Engineer: The target is a DUF5611 domain-containing protein from a Methanomassiliicoccales archaeon: MMEYDIKRGHFKNIESDGLKDMLTEFFGGYQEDGDTLIANYGAMIEMRVKVLSKSSLVVETKTDTNVSDDVAMDTIRKFNKFLESATGLNSKQRRDRLSKKAKEGKL

The starting nanobody, numbered sequentially along its chain, is: QVQLQESGGGLVQAGGSLRLSCTVSGRISILSNMGWFRQAAGKGREFVAAMNWAEGIPYHTDSVKGRFTISKDSAKNTMYLQMNSLKPEDTAVYYCAHDGRLTIVTKEEDYDNWGQGTQVTVSS

Predicted starting complex, target first:
């Protein structure tokens, strides 16, 4: 389970039906389990995503590691594009924020 | 199926260093999360460090930050734990672990595959 920052001013894009619309756009759909949304795509057999606050998104994944490299790469690309759309932060920015939190003992 | 083998354990005096290796037989998918755990005598297994295999993003538990560094060599299918400034409290059996995830996980139950362990003993 990983907590991702939502860029300041970006929550408006996922509030209401925004996150559901993104899951449909990137992964073809979603299921609901209370306040958690569930999707799958390629090698990602399950992604669970929940808005924790206006500044935080919680994501948990499970993958099938017995897929081709092409399927694995496509899955990673879709996951990263979805996270960028949902958080407003690209992969480098998310890595930098996570690394800073780890250094500060906040992970 | 991924099979894991730890090596590099041993006896060292406090303040010393050791480098642990986890050699993986078979293919490691870029969809993998790799971790280190340790178990002191009479205690449960506790999380030490983990990394995402694709991006190599490291995460270390508080008690080892600044002293331990997780790293990888993808060409050798090997993960490392560099342990510096060792303390008697670091004495434990160290295990490497693997699971299929896109995000780092830190709980023992989140990992499906485990090595046999390597003993690290730090004398005072």
């Amino acid at each position: 389970m990983m907590e991702y920052d939502i860029k300041r001013g970006h929550f408006k894009n996922i509030e209401s039906d925004g996150l559901k619309d993104m899951l449909t756009e990137f992964f073809g759909g979603y299921q609901e389990d209370g306040d958690t949304l569930i999707a799958n795509y390629g090698a990602m057999i399950e992604m669970r995503v929940k808005v924790l606050s206006k500044s935080s998104l919680v994501v948990e994944t499970k993958t099938d590691t017995n897929v081709s490299d092409d399927v694995a790469m496509d899955t990673i690309r879709k996951f990263n594009k979805f996270l960028e759309s949902a958080t407003g932060l690209n992969s480098k920015q998310r890595r930098d924020r996570l690394s800073k939190k780890a250094k500060e003992g906040k992970l | 199926q991924v099979q894991l083998q730890e090596s590099g354990g041993g006896l060292v005096q406090a303040g010393g260093s050791l480098r642990l290796s986890c050699t993986v037989s078979g293919r490691i998918s870029i969809l993998s999360n790799m971790g280190w755990f340790r178990q002191a005598a009479g205690k449960g297994r506790e999380f030490v460090a983990a990394m995402n295999w694709a991006e190599g993003i490291p995460y270390h538990t508080d008690s080892v930050k600044g002293r331990f560094t997780i790293s990888k060599d993808s060409a050798k299918n090997t993960m490392y734990l560099q342990m510096n400034s060792l303390k008697p409290e670091d004495t434990a059996v160290y295990y490497c672990a693997h699971d299929g995830r896109l995000t780092i996980v830190t709980k023992e139950e989140d990992y499906d595959n485990w090595g046999q362990g390597t003993q690290v003993t730090v004398s005072s």

Where does it sit?

Analyst: CDR1 lies against the target helix bearing A72 and I76, CDR2 reaches helical R95, and CDR3 follows the strand from E60 to T63. All structures and outcomes here are computed, not measured.

Engineer: In CDR2, G56 has no steady contact and I57 rests on target R95. Is G56D/I57F an improvement?

Analyst: Yes, a predicted improvement, and both changes stay. F57 covers target R95, L98 and S99, while D56 makes no steady contact. The broader ring may help, but neither change is isolated.

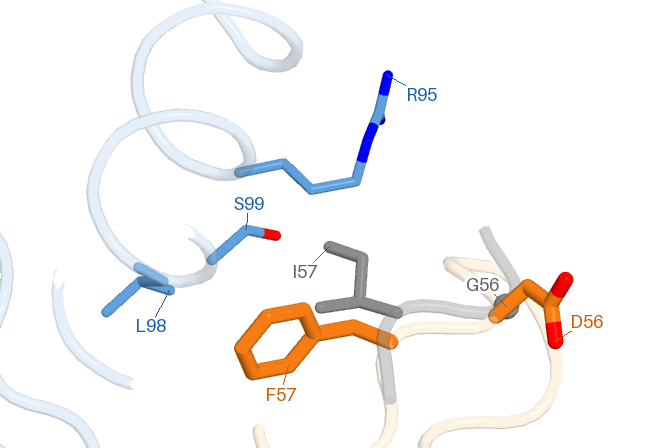
G56D/I57F near target R95, L98 and S99, with old side chains gray, new ones orange and target residues blue. Here and below, any dashes link polar atoms that lie close in one sampled model; the text follows the consensus of the predictions, so the two can differ.

Engineer: CDR3's D110 sits near the like charge of target E60. How does D110E affect affinity?

Analyst: There is no discernible predicted effect, despite new packing and a backbone hydrogen bond with target M1. D110 stays.

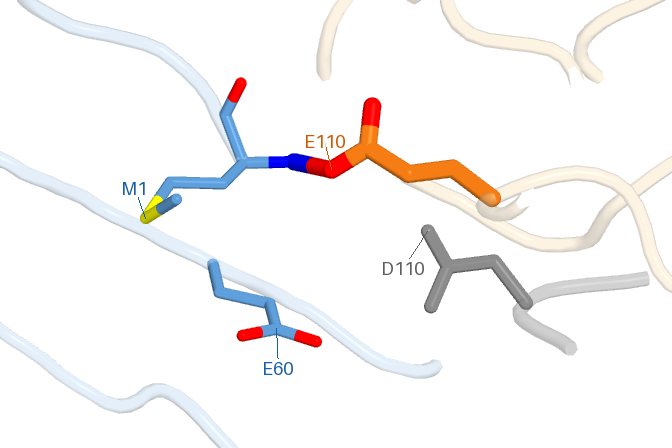
D110E with target M1 and E60.

Engineer: CDR1's I30 touches target I76. Does I30V/D110Y bind more tightly or loosely?

Analyst: More loosely, in the prediction. V30 still touches I76, and Y110 engages target M1 as E110 does. The contacts don't explain the loss.

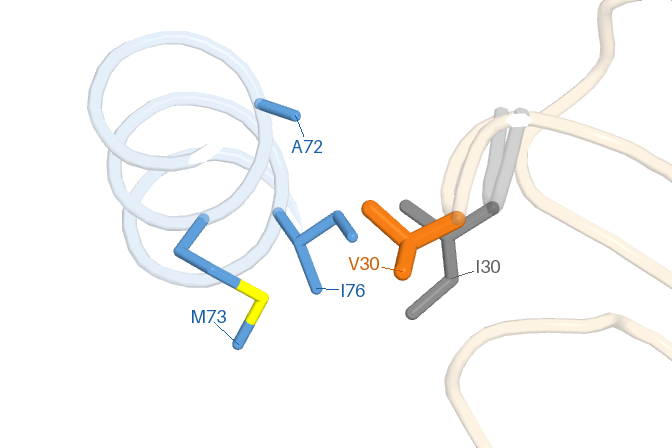
I30V with target A72, M73 and I76.

Engineer: CDR1's S29 rests on target T65, CDR2's W53 has no steady contact, and CDR3's V105 grazes target M1. Is S29F/W53S/V105L an improvement?

Analyst: No, a predicted step backward. S53 reaches target I76, but F29 and L105 hardly engage. The binder shifts and its L31 loses hold of target T63, which may be the cost.

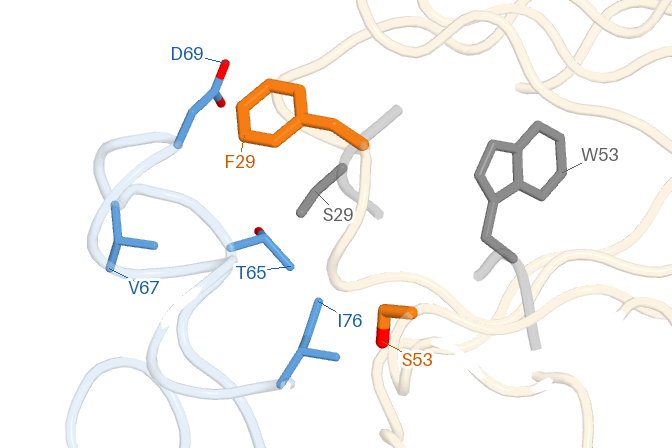
S29F/W53S with target T65, V67, D69 and I76.

Engineer: CDR3's L102 nestles among target M44, T61, T63 and F79. Evaluate S29Y/F57A/L102N, which also alters the T65 contact and the CDR2 ring.

Analyst: Predicted affinity falls sharply, and no reliable pose emerges. Stripping two hydrophobic contacts is a plausible cause, though the blame can't be divided.

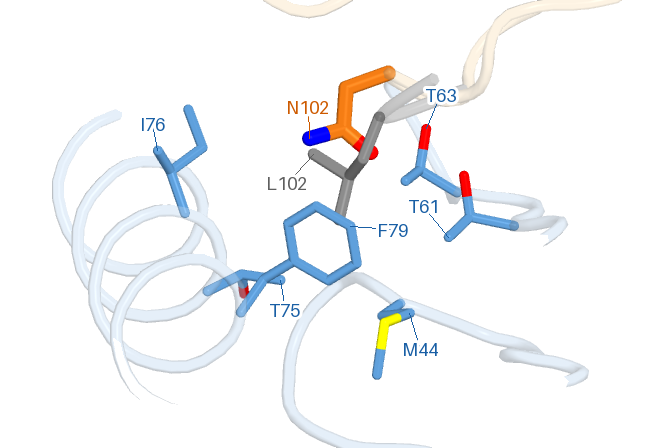
L102N laid onto the earlier pose, with target M44, T61, T63 and F79.

Engineer: CDR3's D99 forms a salt bridge with target K62. Is D99E tighter or looser?

Analyst: Looser, as modelled, with an uncertain pose. The charge is unchanged, so the extra length may fit poorly.

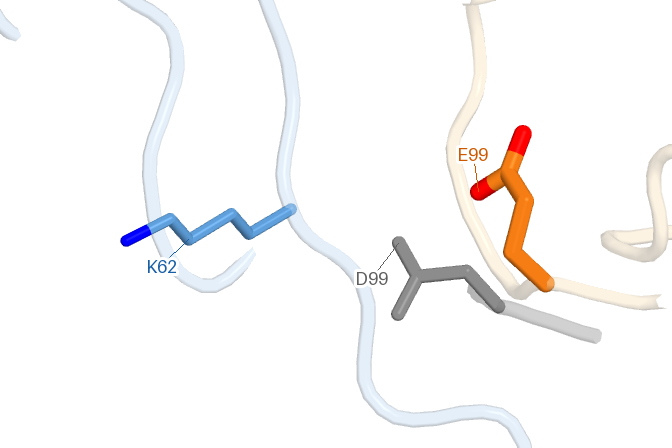
D99E with target K62.

Engineer: CDR3's R101 pairs with target E60 and hydrogen-bonds to T61 and T63, but lies near positive K62. Does R101S improve on the best design so far?

Analyst: Yes, by a large predicted margin, and it is kept. Serine gives up the salt bridge, retains those hydrogen bonds and adds another to target T61. A small hydroxyl probably suits this strand while removing repulsion from K62.

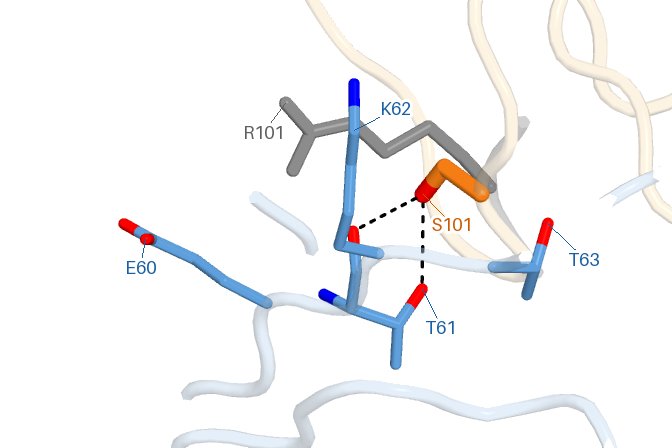
R101S with target E60, T61, K62 and T63.

Engineer: Next door, G100 hydrogen-bonds backbone to backbone with target T63. What does G100Y do to affinity?

Analyst: Computed affinity drops steeply, leaving no dependable pose. Such a close approach may leave no room for a ring.

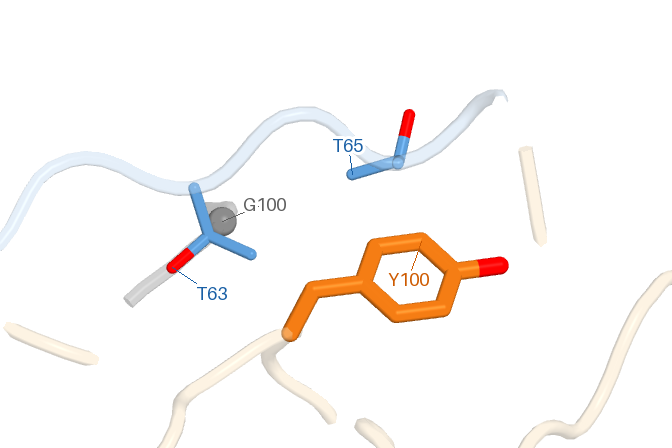
G100Y with target T63 and T65.

Engineer: CDR1's L31 packs against target T63, T65, A72 and I76, and its backbone hydrogen-bonds to T63. Is L31M tighter or looser?

Analyst: Much looser, the prediction says. Methionine keeps those contacts and adds target A43 and T75, so the contacts don't explain it. Perhaps a compact, branched side chain fits better than a long, flexible one.

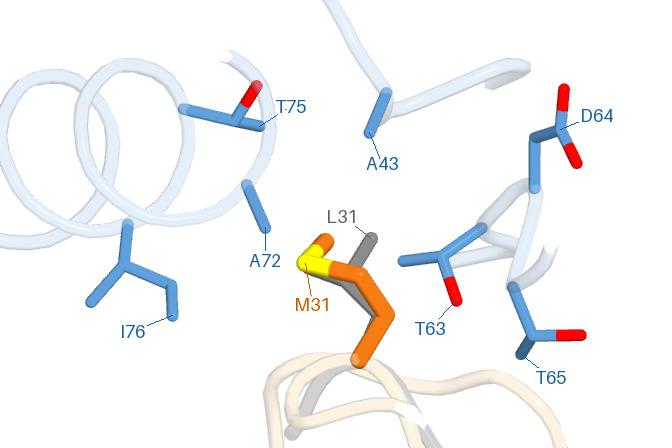
L31M with target A43, T63, T65, A72, T75 and I76.

Engineer: L31 and G100 both hold target T63. Is L31I/G100N an improvement?

Analyst: No, a large predicted setback. Both still contact T63, but the pose shifts, breaking D99's salt bridge and S101's bond to the target T61 backbone. A side chain at 100 may disturb the strand pairing, though the changes come together.

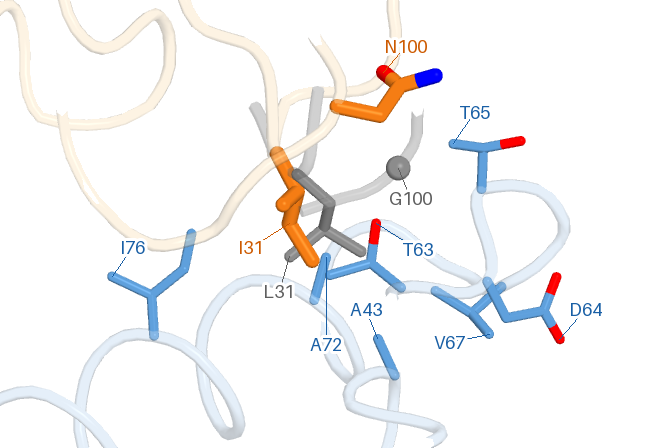
L31I/G100N with target T63, T65, A72 and I76.

Engineer: F57 now lies on target L98, S99 and L107. Evaluate L31F/F57Y, which also replaces the leucine against A72 and I76.

Analyst: Expected affinity decreases greatly, with no trustworthy pose. A ring at 31 may be too bulky, but the added hydroxyl at 57 could also matter.

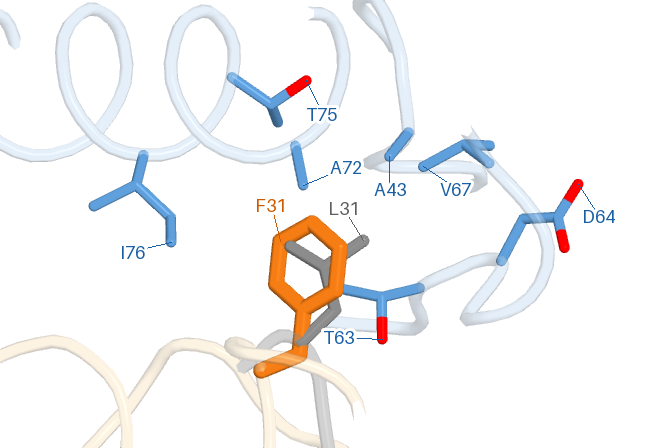
L31F with target T63, A72, T75 and I76.

Engineer: CDR2's D56 has no lasting contact. Is D56Y tighter or looser?

Analyst: Neither; it is predicted to bind about as well. Tyrosine only brushes target R95, so this position seems tolerant. D56 stays.

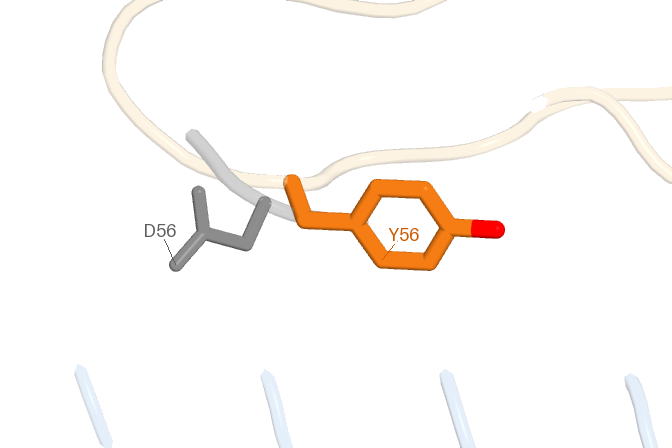
D56Y, with no target residue close enough to draw.

Engineer: Is L31N, replacing the leucine between target T63 and the helix, an improvement?

Analyst: Probably a step backward, though the prediction leaves doubt. Asparagine hydrogen-bonds to the target D64 backbone but lets go of A72 and I76. That polar bond may not repay the lost hydrophobic packing.

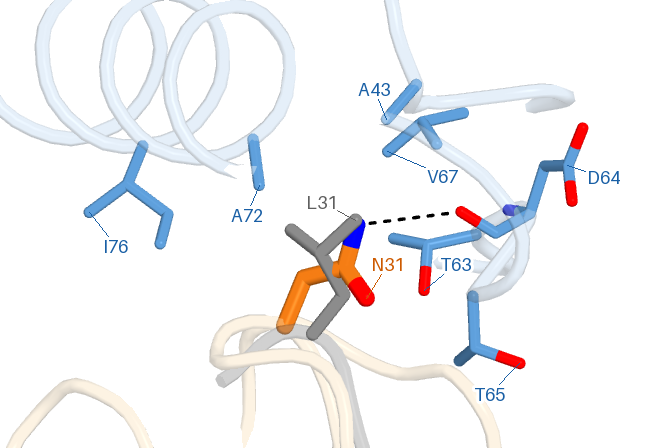
L31N with target T63, D64, T65, A72 and I76.

Engineer: What is the effect of F57D, which removes the ring from target L98, S99 and L107?

Analyst: Modelled affinity decreases. Aspartate touches target R95 but sits near negative D96. Lost nonpolar cover and charge repulsion probably both count.

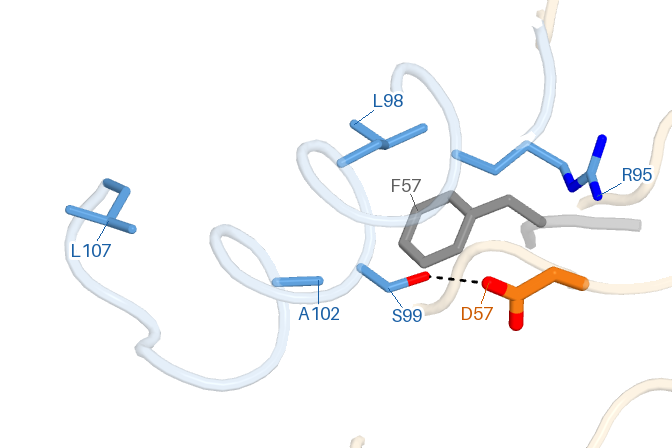
F57D with target R95, L98, S99 and L107.

Engineer: CDR3's I104 touches target M2 and pairs with the M1 backbone. Is I104L tighter or looser?

Analyst: Tighter, as predicted, so it is carried forward. The contacts are unchanged; leucine's shape may simply suit M2 better.

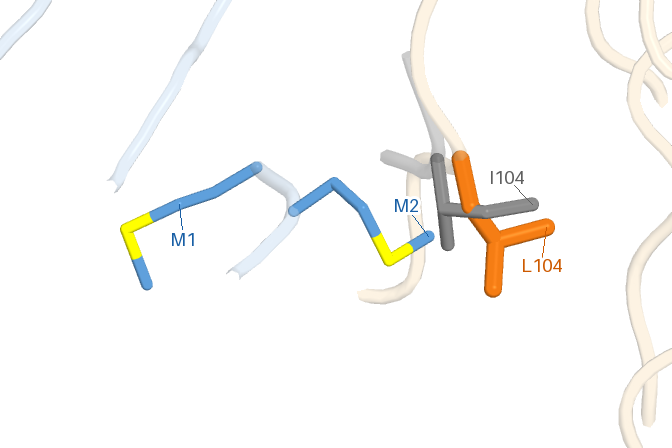
I104L with target M1 and M2.

Engineer: W53 and V105 have no steady contacts, while D99 packs and pairs with target K62. Is W53L/D99V/V105I an improvement?

Analyst: Yes, a predicted improvement, and all three stay. L53 and V99 make no steady contact, and I105 grazes target M1. Binder T103 and L104 even lose hydrogen bonds, so contacts don't explain the gain. The K62 salt bridge appears dispensable in this combination.

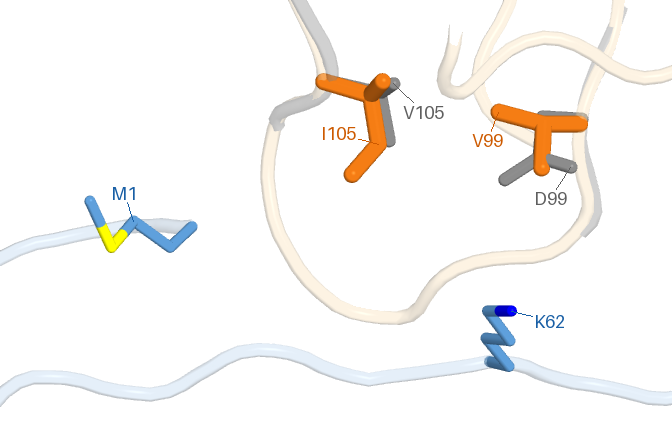
D99V/V105I with target M1 and K62.

Engineer: L104 rests on target M2. Evaluate the reversal, L104I.

Analyst: Predicted affinity decreases, although isoleucine still touches M2. That supports a preference for leucine's shape.

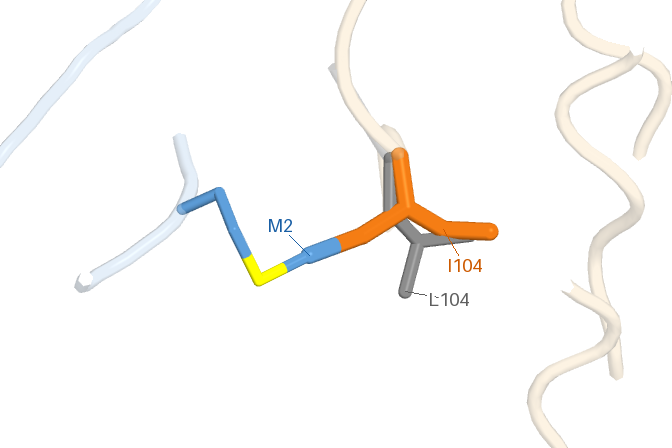
L104I with target M2.

Engineer: L31 now packs against target T65, A72 and I76 and hydrogen-bonds to T63. Is L31I alone tighter or looser?

Analyst: About the same, as computed, so L31 stays. Isoleucine keeps those contacts and also packs against T63. This points to G100N in the earlier pair's loss, although the rest of the binder has since changed.

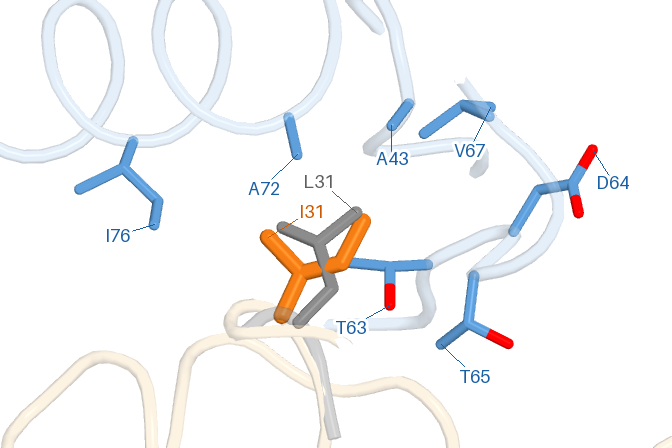
L31I with target T63, T65, A72 and I76.

Engineer: Which design is best overall?

Analyst: The one carrying W53L/G56D/I57F/D99V/R101S/I104L/V105I. It has a confidently modelled interface and is predicted to bind far better than the start: QVQLQESGGGLVQAGGSLRLSCTVSGRISILSNMGWFRQAAGKGREFVAAMNLAEDFPYHTDSVKGRFTISKDSAKNTMYLQMNSLKPEDTAVYYCAHVGSLTLITKEEDYDNWGQGTQVTVSS

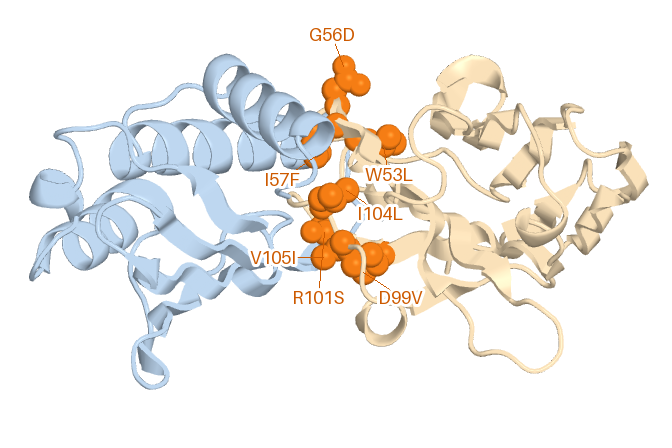
The final complex, with the target pale blue, the binder pale orange and changed side chains as orange spheres.

Engineer: What does this target want from a binder?

Analyst: The predictions favor a CDR3 lying closely along target T61 to T63, with glycine at binder position 100 and a small hydroxyl at 101. Binder L102 supplies hydrophobic packing against target M44 and F79, though it is never changed alone, and leucine beats isoleucine at 104 against target M2.

In CDR1, they favor leucine or isoleucine at 31 against target A72 and I76. In CDR2, they favor phenylalanine at 57 over target L98, S99 and L107. Binder positions 56 and 110 tolerate the single changes tried.

They disfavor bulk at 100, arginine at 101, glutamate at 99, aspartate at 57, and methionine or probably asparagine at 31. Fit appears to matter more here than extra contacts or salt bridges.